# Shaping a nanobody against a lactose-specific EIIA protein

The target is the lactose-specific EIIA component of the phosphotransferase system of Clostridium sp. CAG:1024. The site is mostly helical, with hydrophobic side chains among charged ones.

Target sequence: MESTKCMSEEELELVCMEVISNAGEGRAHVYTALDLYLGGEREKAKKELETADGYLQAAHDAQFTKLMAYQLEGGEIKFQLIILHAMDLLMVASAERDMLKHVVMASIKE

Starting nanobody: QVQLQESGGGLVQAGGSLRLSCAASGNIFRYNEMGWYRQAPGKEREFVAAIFWSGVTIYADSVKGRFTISRDNAKNTVYLQMNSLKPEDTAVYYCASLTEGYWGQGTQVTVSS

This is the structural model for those sequences.
Amino acid sequence: MESTKCMSEEELELVCMEVISNAGEGRAHVYTALDLYLGGEREKAKKELETADGYLQAAHDAQFTKLMAYQLEGGEIKFQLIILHAMDLLMVASAERDMLKHVVMASIKE
Amino acid sequence: QVQLQESGGGLVQAGGSLRLSCAASGNIFRYNEMGWYRQAPGKEREFVAAIFWSGVTIYADSVKGRFTISRDNAKNTVYLQMNSLKPEDTAVYYCASLTEGYWGQGTQVTVSS
Repeated sequence: MESTKCMSEEELELVCMEVISNAGEGRAHVYTALDLYLGGEREKAKKELETADGYLQAAHDAQFTKLMAYQLEGGEIKFQLIILHAMDLLMVASAERDMLKHVVMASIKE
Repeated sequence: QVQLQESGGGLVQAGGSLRLSCAASGNIFRYNEMGWYRQAPGKEREFVAAIFWSGVTIYADSVKGRFTISRDNAKNTVYLQMNSLKPEDTAVYYCASLTEGYWGQGTQVTVSS
């Protein structure tokens, strides 16, 4: 007999807020990198993107570690639309980072 | 870039109330989301409340029923009404622009017995 436990609505909301806040902080660093790039400070822009990568990785890890590990141990998670919202924000921030990183790295090669 | 300015902190006796305000300015996204976090000495920053652009709100368990987050979009201002304050609510309270990733400098709330 296997016991099934269900993550509470509040626990799930807190994980989602952790994802959202880390994705947002990563995003702030992406926009700082953009300003640095536009100001001609290409190496500083690259370094700022590395900081953004740290926050975006933390957001990704929080979602997968806390949700995936929980489910792999037999836990149950009821779907909520806030999960999709957290993923959308993370995806948007990651796409912005990827686009700018491509531009910045190309400019350094020149 | 977004600038956030908190106000309304202070010293209050247990059971009392405070209202925090956070005025936001700068490059605020149309679908912006705002939150309040707090950090007590020696502890990690913890989530308090969030308000989404739709008006939907989320609260940490420790503040549900006592705190209310609200927003005035015409003023780009978010509020945290804190009632029935307890000594464990003592912390620096930070406003956050969640979608833009900026933080205020914080406002001290001290609740004495």

Every structure and binding outcome here is computed, and none is measured. Numbering runs sequentially along each chain, without an antibody scheme.

Initially, binder F47, A50 and L98 surround target M17, while binder E33 hydrogen-bonds to target H85. The binder's framework residues R45 and W103 engage target E25. Each trial modifies the parent sequence, the best design so far, and is compared with it.

## Trial 1: F to N at position 52, V to A at 56, T to P at 57, T to S at 99

This variant is predicted to bind worse. In the parent, F52 in CDR2 rests against target I82 and H85, and polar asparagine may cover them poorly. With no reliable pose, the new contacts are unknown.

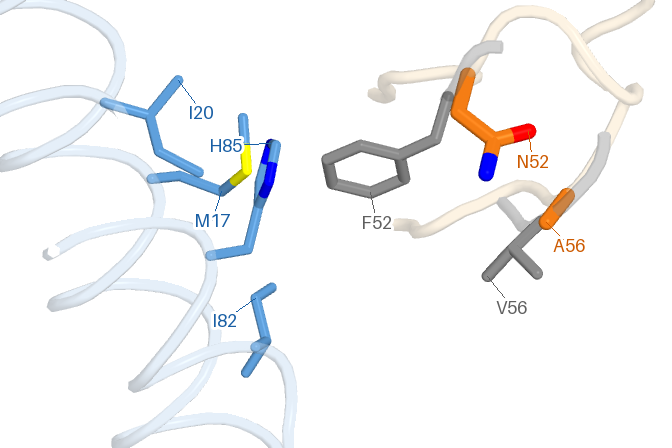
F to N at position 52 and V to A at 56 are overlaid on the parent pose, old side chains gray and new orange, with target I82 and H85 blue. Here and below, any dashes link polar atoms that lie close in one sampled model; the text follows the consensus of the predictions, so the two can differ.

## Trial 2: F to I at position 29, E to D at 33, L to I at 98, G to D at 101

Computed binding goes down. Binder F29 in CDR1 gives up the ring that meets target R27, and D101 could repel target E25, although the variant's placement is uncertain.

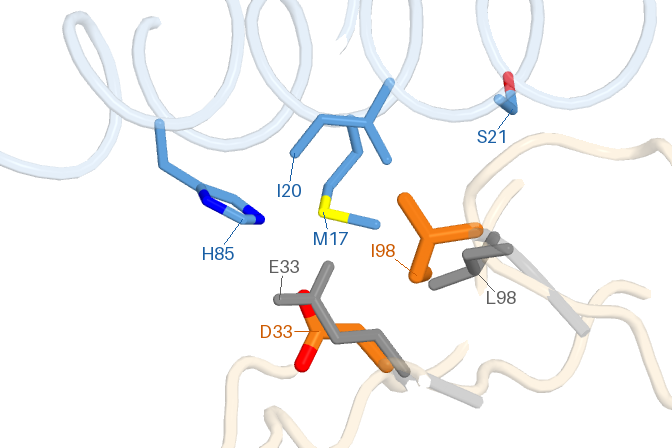
L to I at position 98 and E to D at 33 are overlaid near target M17 and H85.

## Trial 3: E to D at position 33, F to L at 52, I to V at 58

These substitutions are predicted to weaken binding. They shrink side chains touching target H85, I82 and E13, perhaps loosening the fit in this parent, but no dependable pose confirms that.

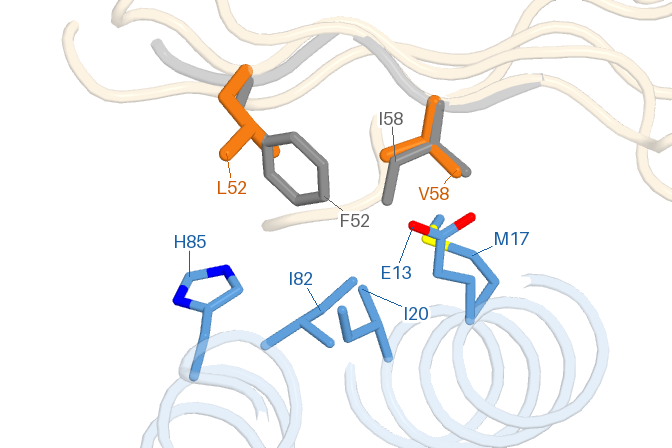
F to L at position 52 and I to V at 58 are overlaid near target E13 and I82.

## Trial 4: A to G at position 50, L to F at 98, Y to H at 102

The combination is predicted to impair binding. Binder A50 and L98 both touch target M17, so removing a methyl group and adding a ring may disturb that packing.

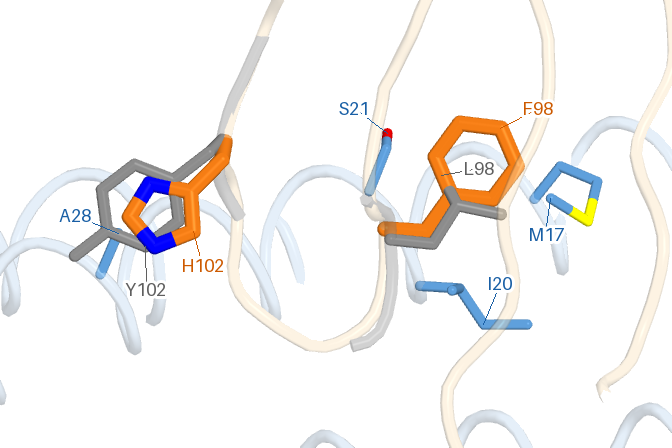
L to F at position 98 and Y to H at 102 are overlaid near target M17 and A28.

## Trial 5: A to G at position 50, F to Y at 52, Y to F at 102

Computed binding falls. Glycine again removes the methyl beside target M17, and tyrosine adds a hydroxyl near target I82. Either could matter, but the pose is unresolved.

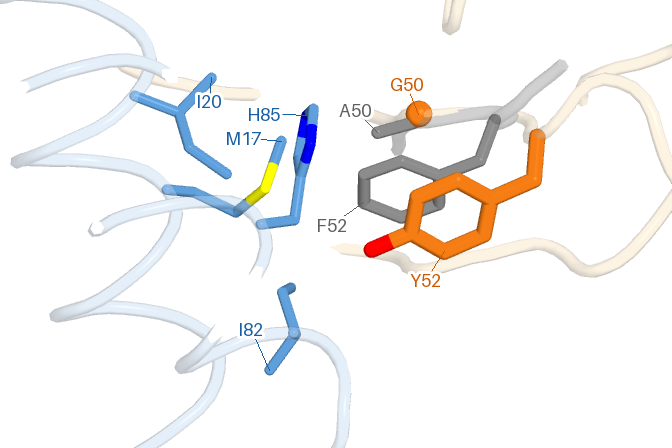
F to Y at position 52 and A to G at 50 appear with target M17 and I82.

## Trial 6: V to K at position 56, L to I at 98, T to S at 99

This variant is predicted to bind better and becomes the parent sequence. Where V56 had no steady contact, K56 in CDR2 forms a salt bridge with target E13. In CDR3, I98 keeps target M17 and adds I20 and S21, suggesting that branching nearer the backbone suits this helix. S99 trades threonine's backbone hydrogen bond to target R27 for contact with L89.

Elsewhere, binder Y37 meets target S21, while binder F29, D61 and Y102 lose their packing. No single substitution can take the credit.

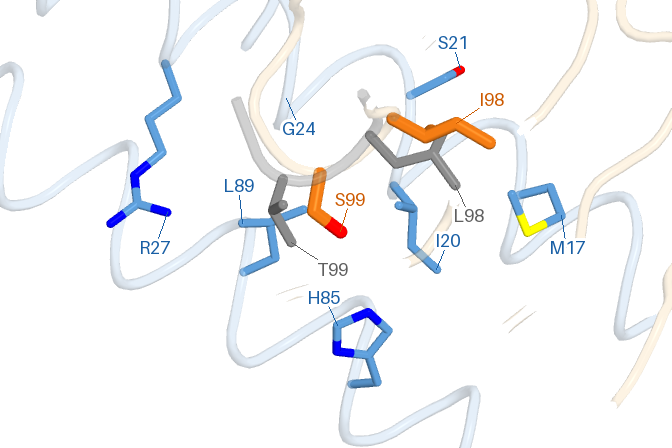
L to I at position 98 and T to S at 99 appear with target M17, I20, S21 and L89.

## Trial 7: A to R at position 50, F to M at 52, I to N at 98, E to V at 100

Computed binding drops sharply. Binder A50, F52 and I98 all touch target M17 in the new parent. Bulky, charged arginine and polar asparagine probably suit that hydrophobic cluster poorly.

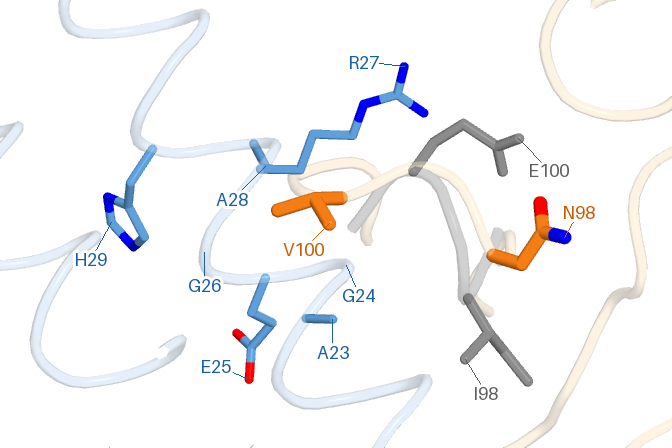
I to N at position 98 and E to V at 100 are overlaid near target G24 and A28.

## Trial 8: F to H at position 52, Y to F at 59, I to T at 98, G to K at 101

The design is predicted to bind far worse. Histidine and threonine make two partners of target M17 more polar, a plausible cost, though no clear pose emerges.

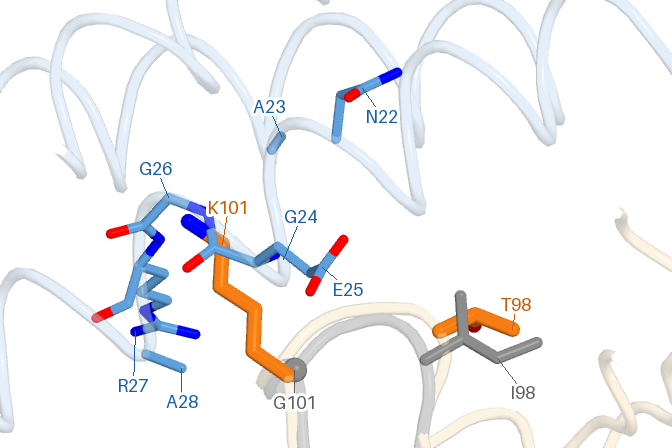
I to T at position 98 and G to K at 101 are overlaid near target G24 and E25.

## Trial 9: F to A at position 52, K to R at 56, Y to V at 59

Together these are predicted to weaken binding greatly. Arginine keeps the charge that pairs with target E13, but alanine probably cannot span target M17 and I82 as phenylalanine does.

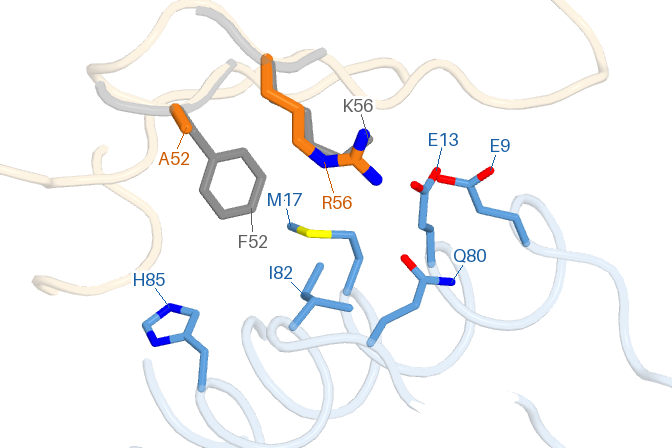
K to R at position 56 and F to A at 52 are overlaid near target E13 and I82.

## Trial 10: F to Y at position 52, Y to P at 59, S to Y at 99

Computed binding goes down steeply. Binder Y59 only grazes target L14, yet proline could distort its backbone, and Y99 may crowd target L89. Neither idea has a trustworthy pose behind it.

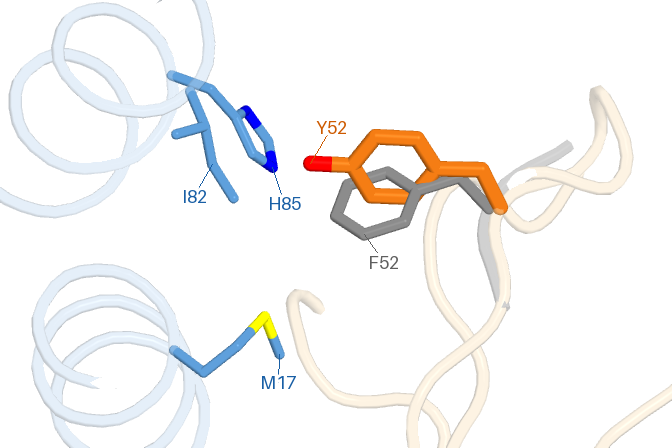
F to Y at position 52 is overlaid near target M17, I82 and H85.

## Trial 11: E to Y at position 33, I to F at 98, E to Q at 100, G to L at 101

This set is predicted to impair binding severely. Aromatic rings replace the acid bonded to target H85 and the isoleucine against M17, I20 and S21, possibly overfilling both spaces.

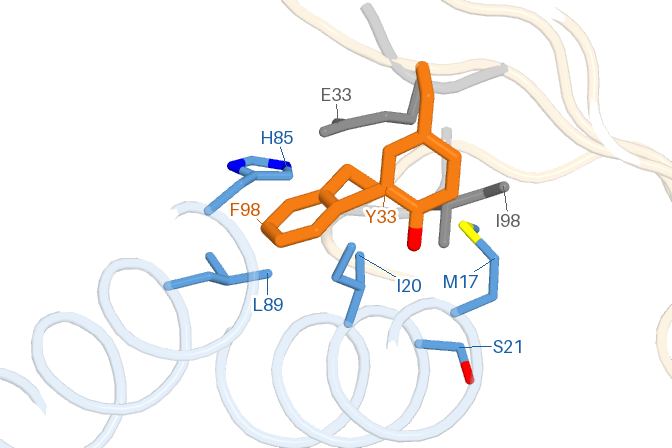
I to F at position 98 and E to Y at 33 are overlaid near target M17 and H85.

## Trial 12: F to W at position 52, Y to H at 59, I to K at 98, S to V at 99

Much weaker binding is predicted. Lysine may bury a charge beside target M17 and I20, and tryptophan may crowd I82, but the new contacts cannot be assigned.

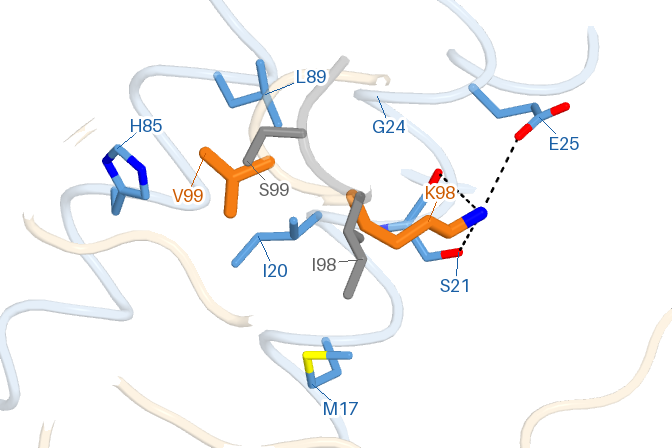
I to K at position 98 and S to V at 99 appear with target M17, I20 and L89.

## Trial 13: E to D at position 33, F to L at 52, I to V at 58, E to R at 100

These substitutions are predicted to improve binding, and all enter the parent sequence. Binder D33 retains the hydrogen bond to target H85, and V58 still touches target E13 and M17. L52 keeps target I82 but leaves M17, while binder K56 gains packing against target E13 and I82.

Binder E100 only brushed target G24 and A28, and R100 now lies near the like-charged target R27. Binder Y37 loses its contact and R45 its salt bridge, so the contacts do not fully explain the gain. The other three substitutions fare worse in trial 3, suggesting that R100, the changed parent or both make the difference.

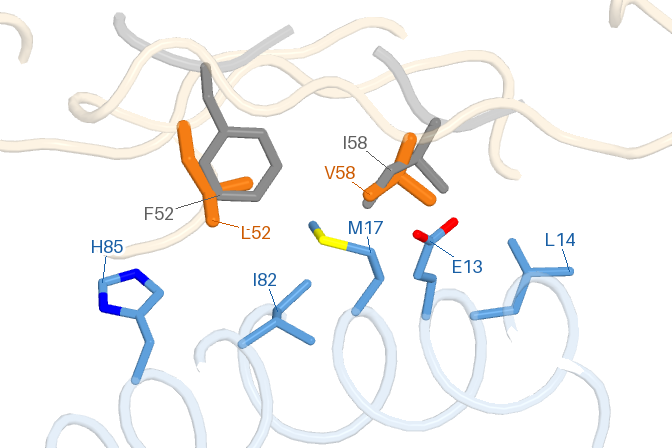
I to V at position 58 and F to L at 52 appear with target E13, M17 and I82.

## Trial 14: D to F at position 33, I to L at 98, S to L at 99

Computed binding falls a long way. Phenylalanine cannot reproduce aspartate's hydrogen bond to target H85, and L98 may forfeit the contacts with target I20 and S21.

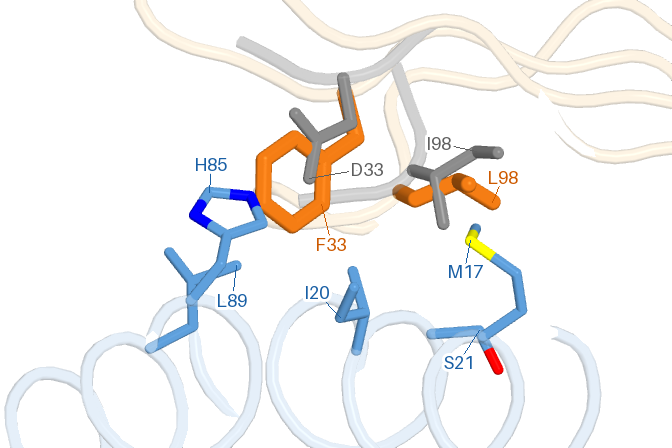
D to F at position 33 and I to L at 98 are overlaid near target I20 and H85.

## Trial 15: D to N at position 33, S to A at 99, R to M at 100, G to A at 101

The variant is predicted to bind much worse. Asparagine can still hydrogen-bond, so charge may matter beside target H85, although four simultaneous changes and an uncertain pose leave this open.

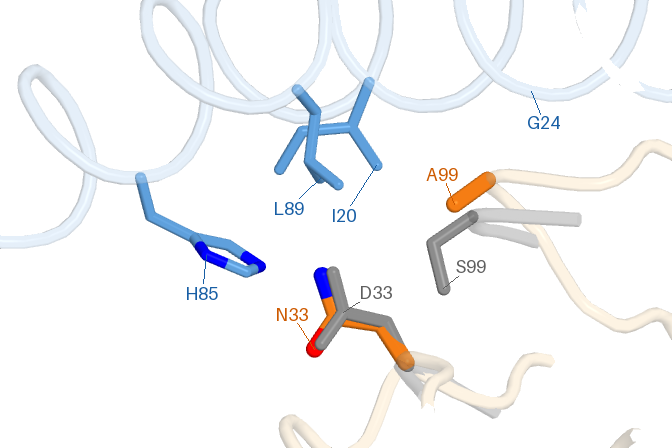
D to N at position 33 and S to A at 99 are overlaid near target H85 and L89.

## Trial 16: D to H at position 33, L to F at 52, V to A at 58, Y to M at 102

A large loss of computed binding follows. Earlier parents accommodate F52, so likelier causes are losing the acid beside target H85 and trimming the contact with target E13 and M17.

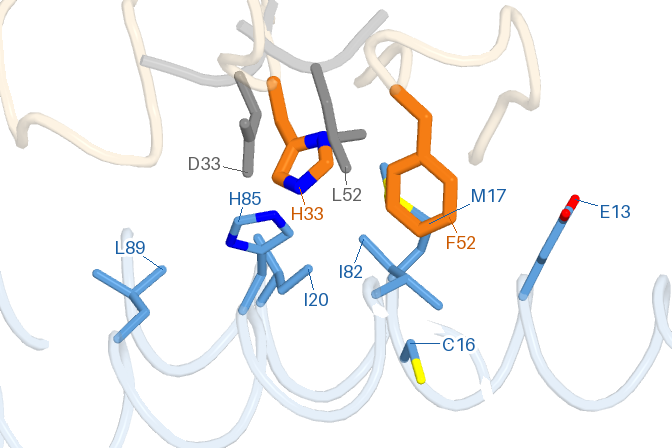
L to F at position 52 and D to H at 33 appear with target I82 and H85.

## Trial 17: L to G at position 52, Y to F at 59, S to E at 99

The changes are predicted to weaken binding markedly. The nanobody adopts a different pose, with E99 against target M68, and G52 and F59 grazing target F64 and E73. Losing leucine at target I82 and adding charge beside L89 may disfavor the parent's arrangement.

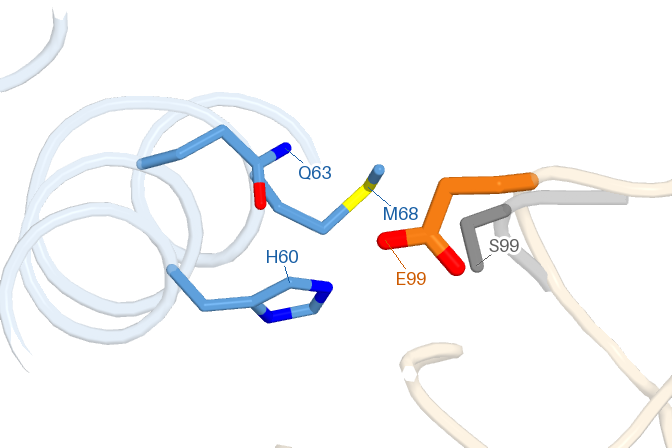
S to E at position 99 appears near target H60, Q63 and M68, with the parent overlaid on the variant's pose.

## Trial 18: D to E at position 33, K to R at 56, R to S at 100, Y to D at 102

This design is predicted to bind far worse. Arginine may not reproduce lysine's fit against target E13 and I82, and R100 is gone, but without a settled pose the cause remains unclear.

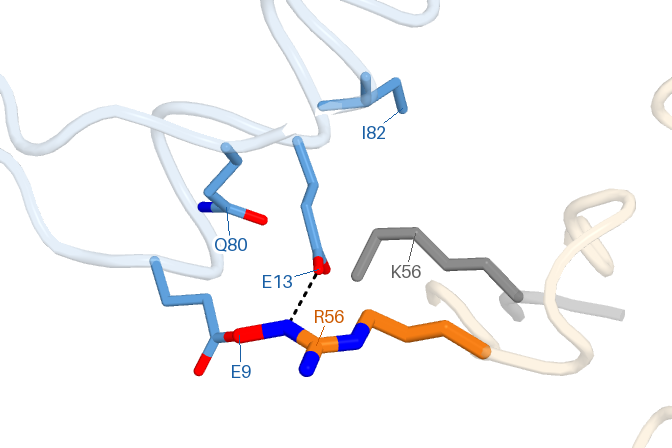
K to R at position 56 appears with target E9, E13, Q80 and I82.

## What this target wants from a binder

The best design comes from trial 13 and also carries the substitutions of trial 6. It is predicted to bind far better than the start, with moderate confidence in its interface.

Final sequence: QVQLQESGGGLVQAGGSLRLSCAASGNIFRYNDMGWYRQAPGKEREFVAAILWSGKTVYADSVKGRFTISRDNAKNTVYLQMNSLKPEDTAVYYCASISRGYWGQGTQVTVSS

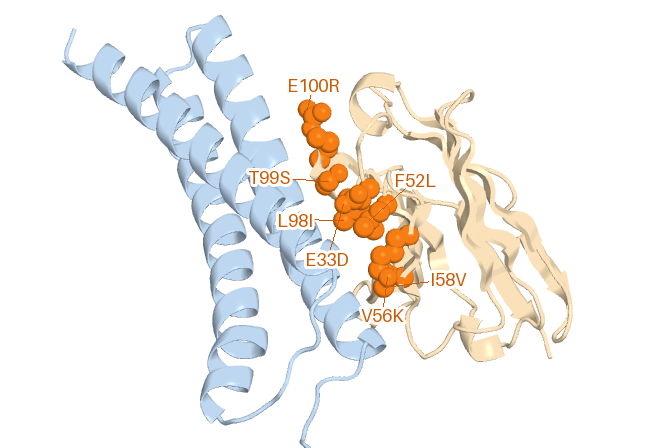
The final complex shows the target pale blue, the binder pale orange and substituted side chains as orange spheres.

The predictions favor hydrophobic cover for target M17 from binder F47, A50, V58 and I98, with L52 against target I82. Around this core they favor an acid at position 33 for target H85, lysine at 56 for target E13, and a small serine at 99 beside target L89. In the framework, K64 pairs with target E10 and W103 hydrogen-bonds to target E25.

They disfavor combinations that remove the acid at 33, strip the side chain at 52, put polar or aromatic residues at 98, or add bulk at 99. Because substitutions always come in groups, each preference remains an inference.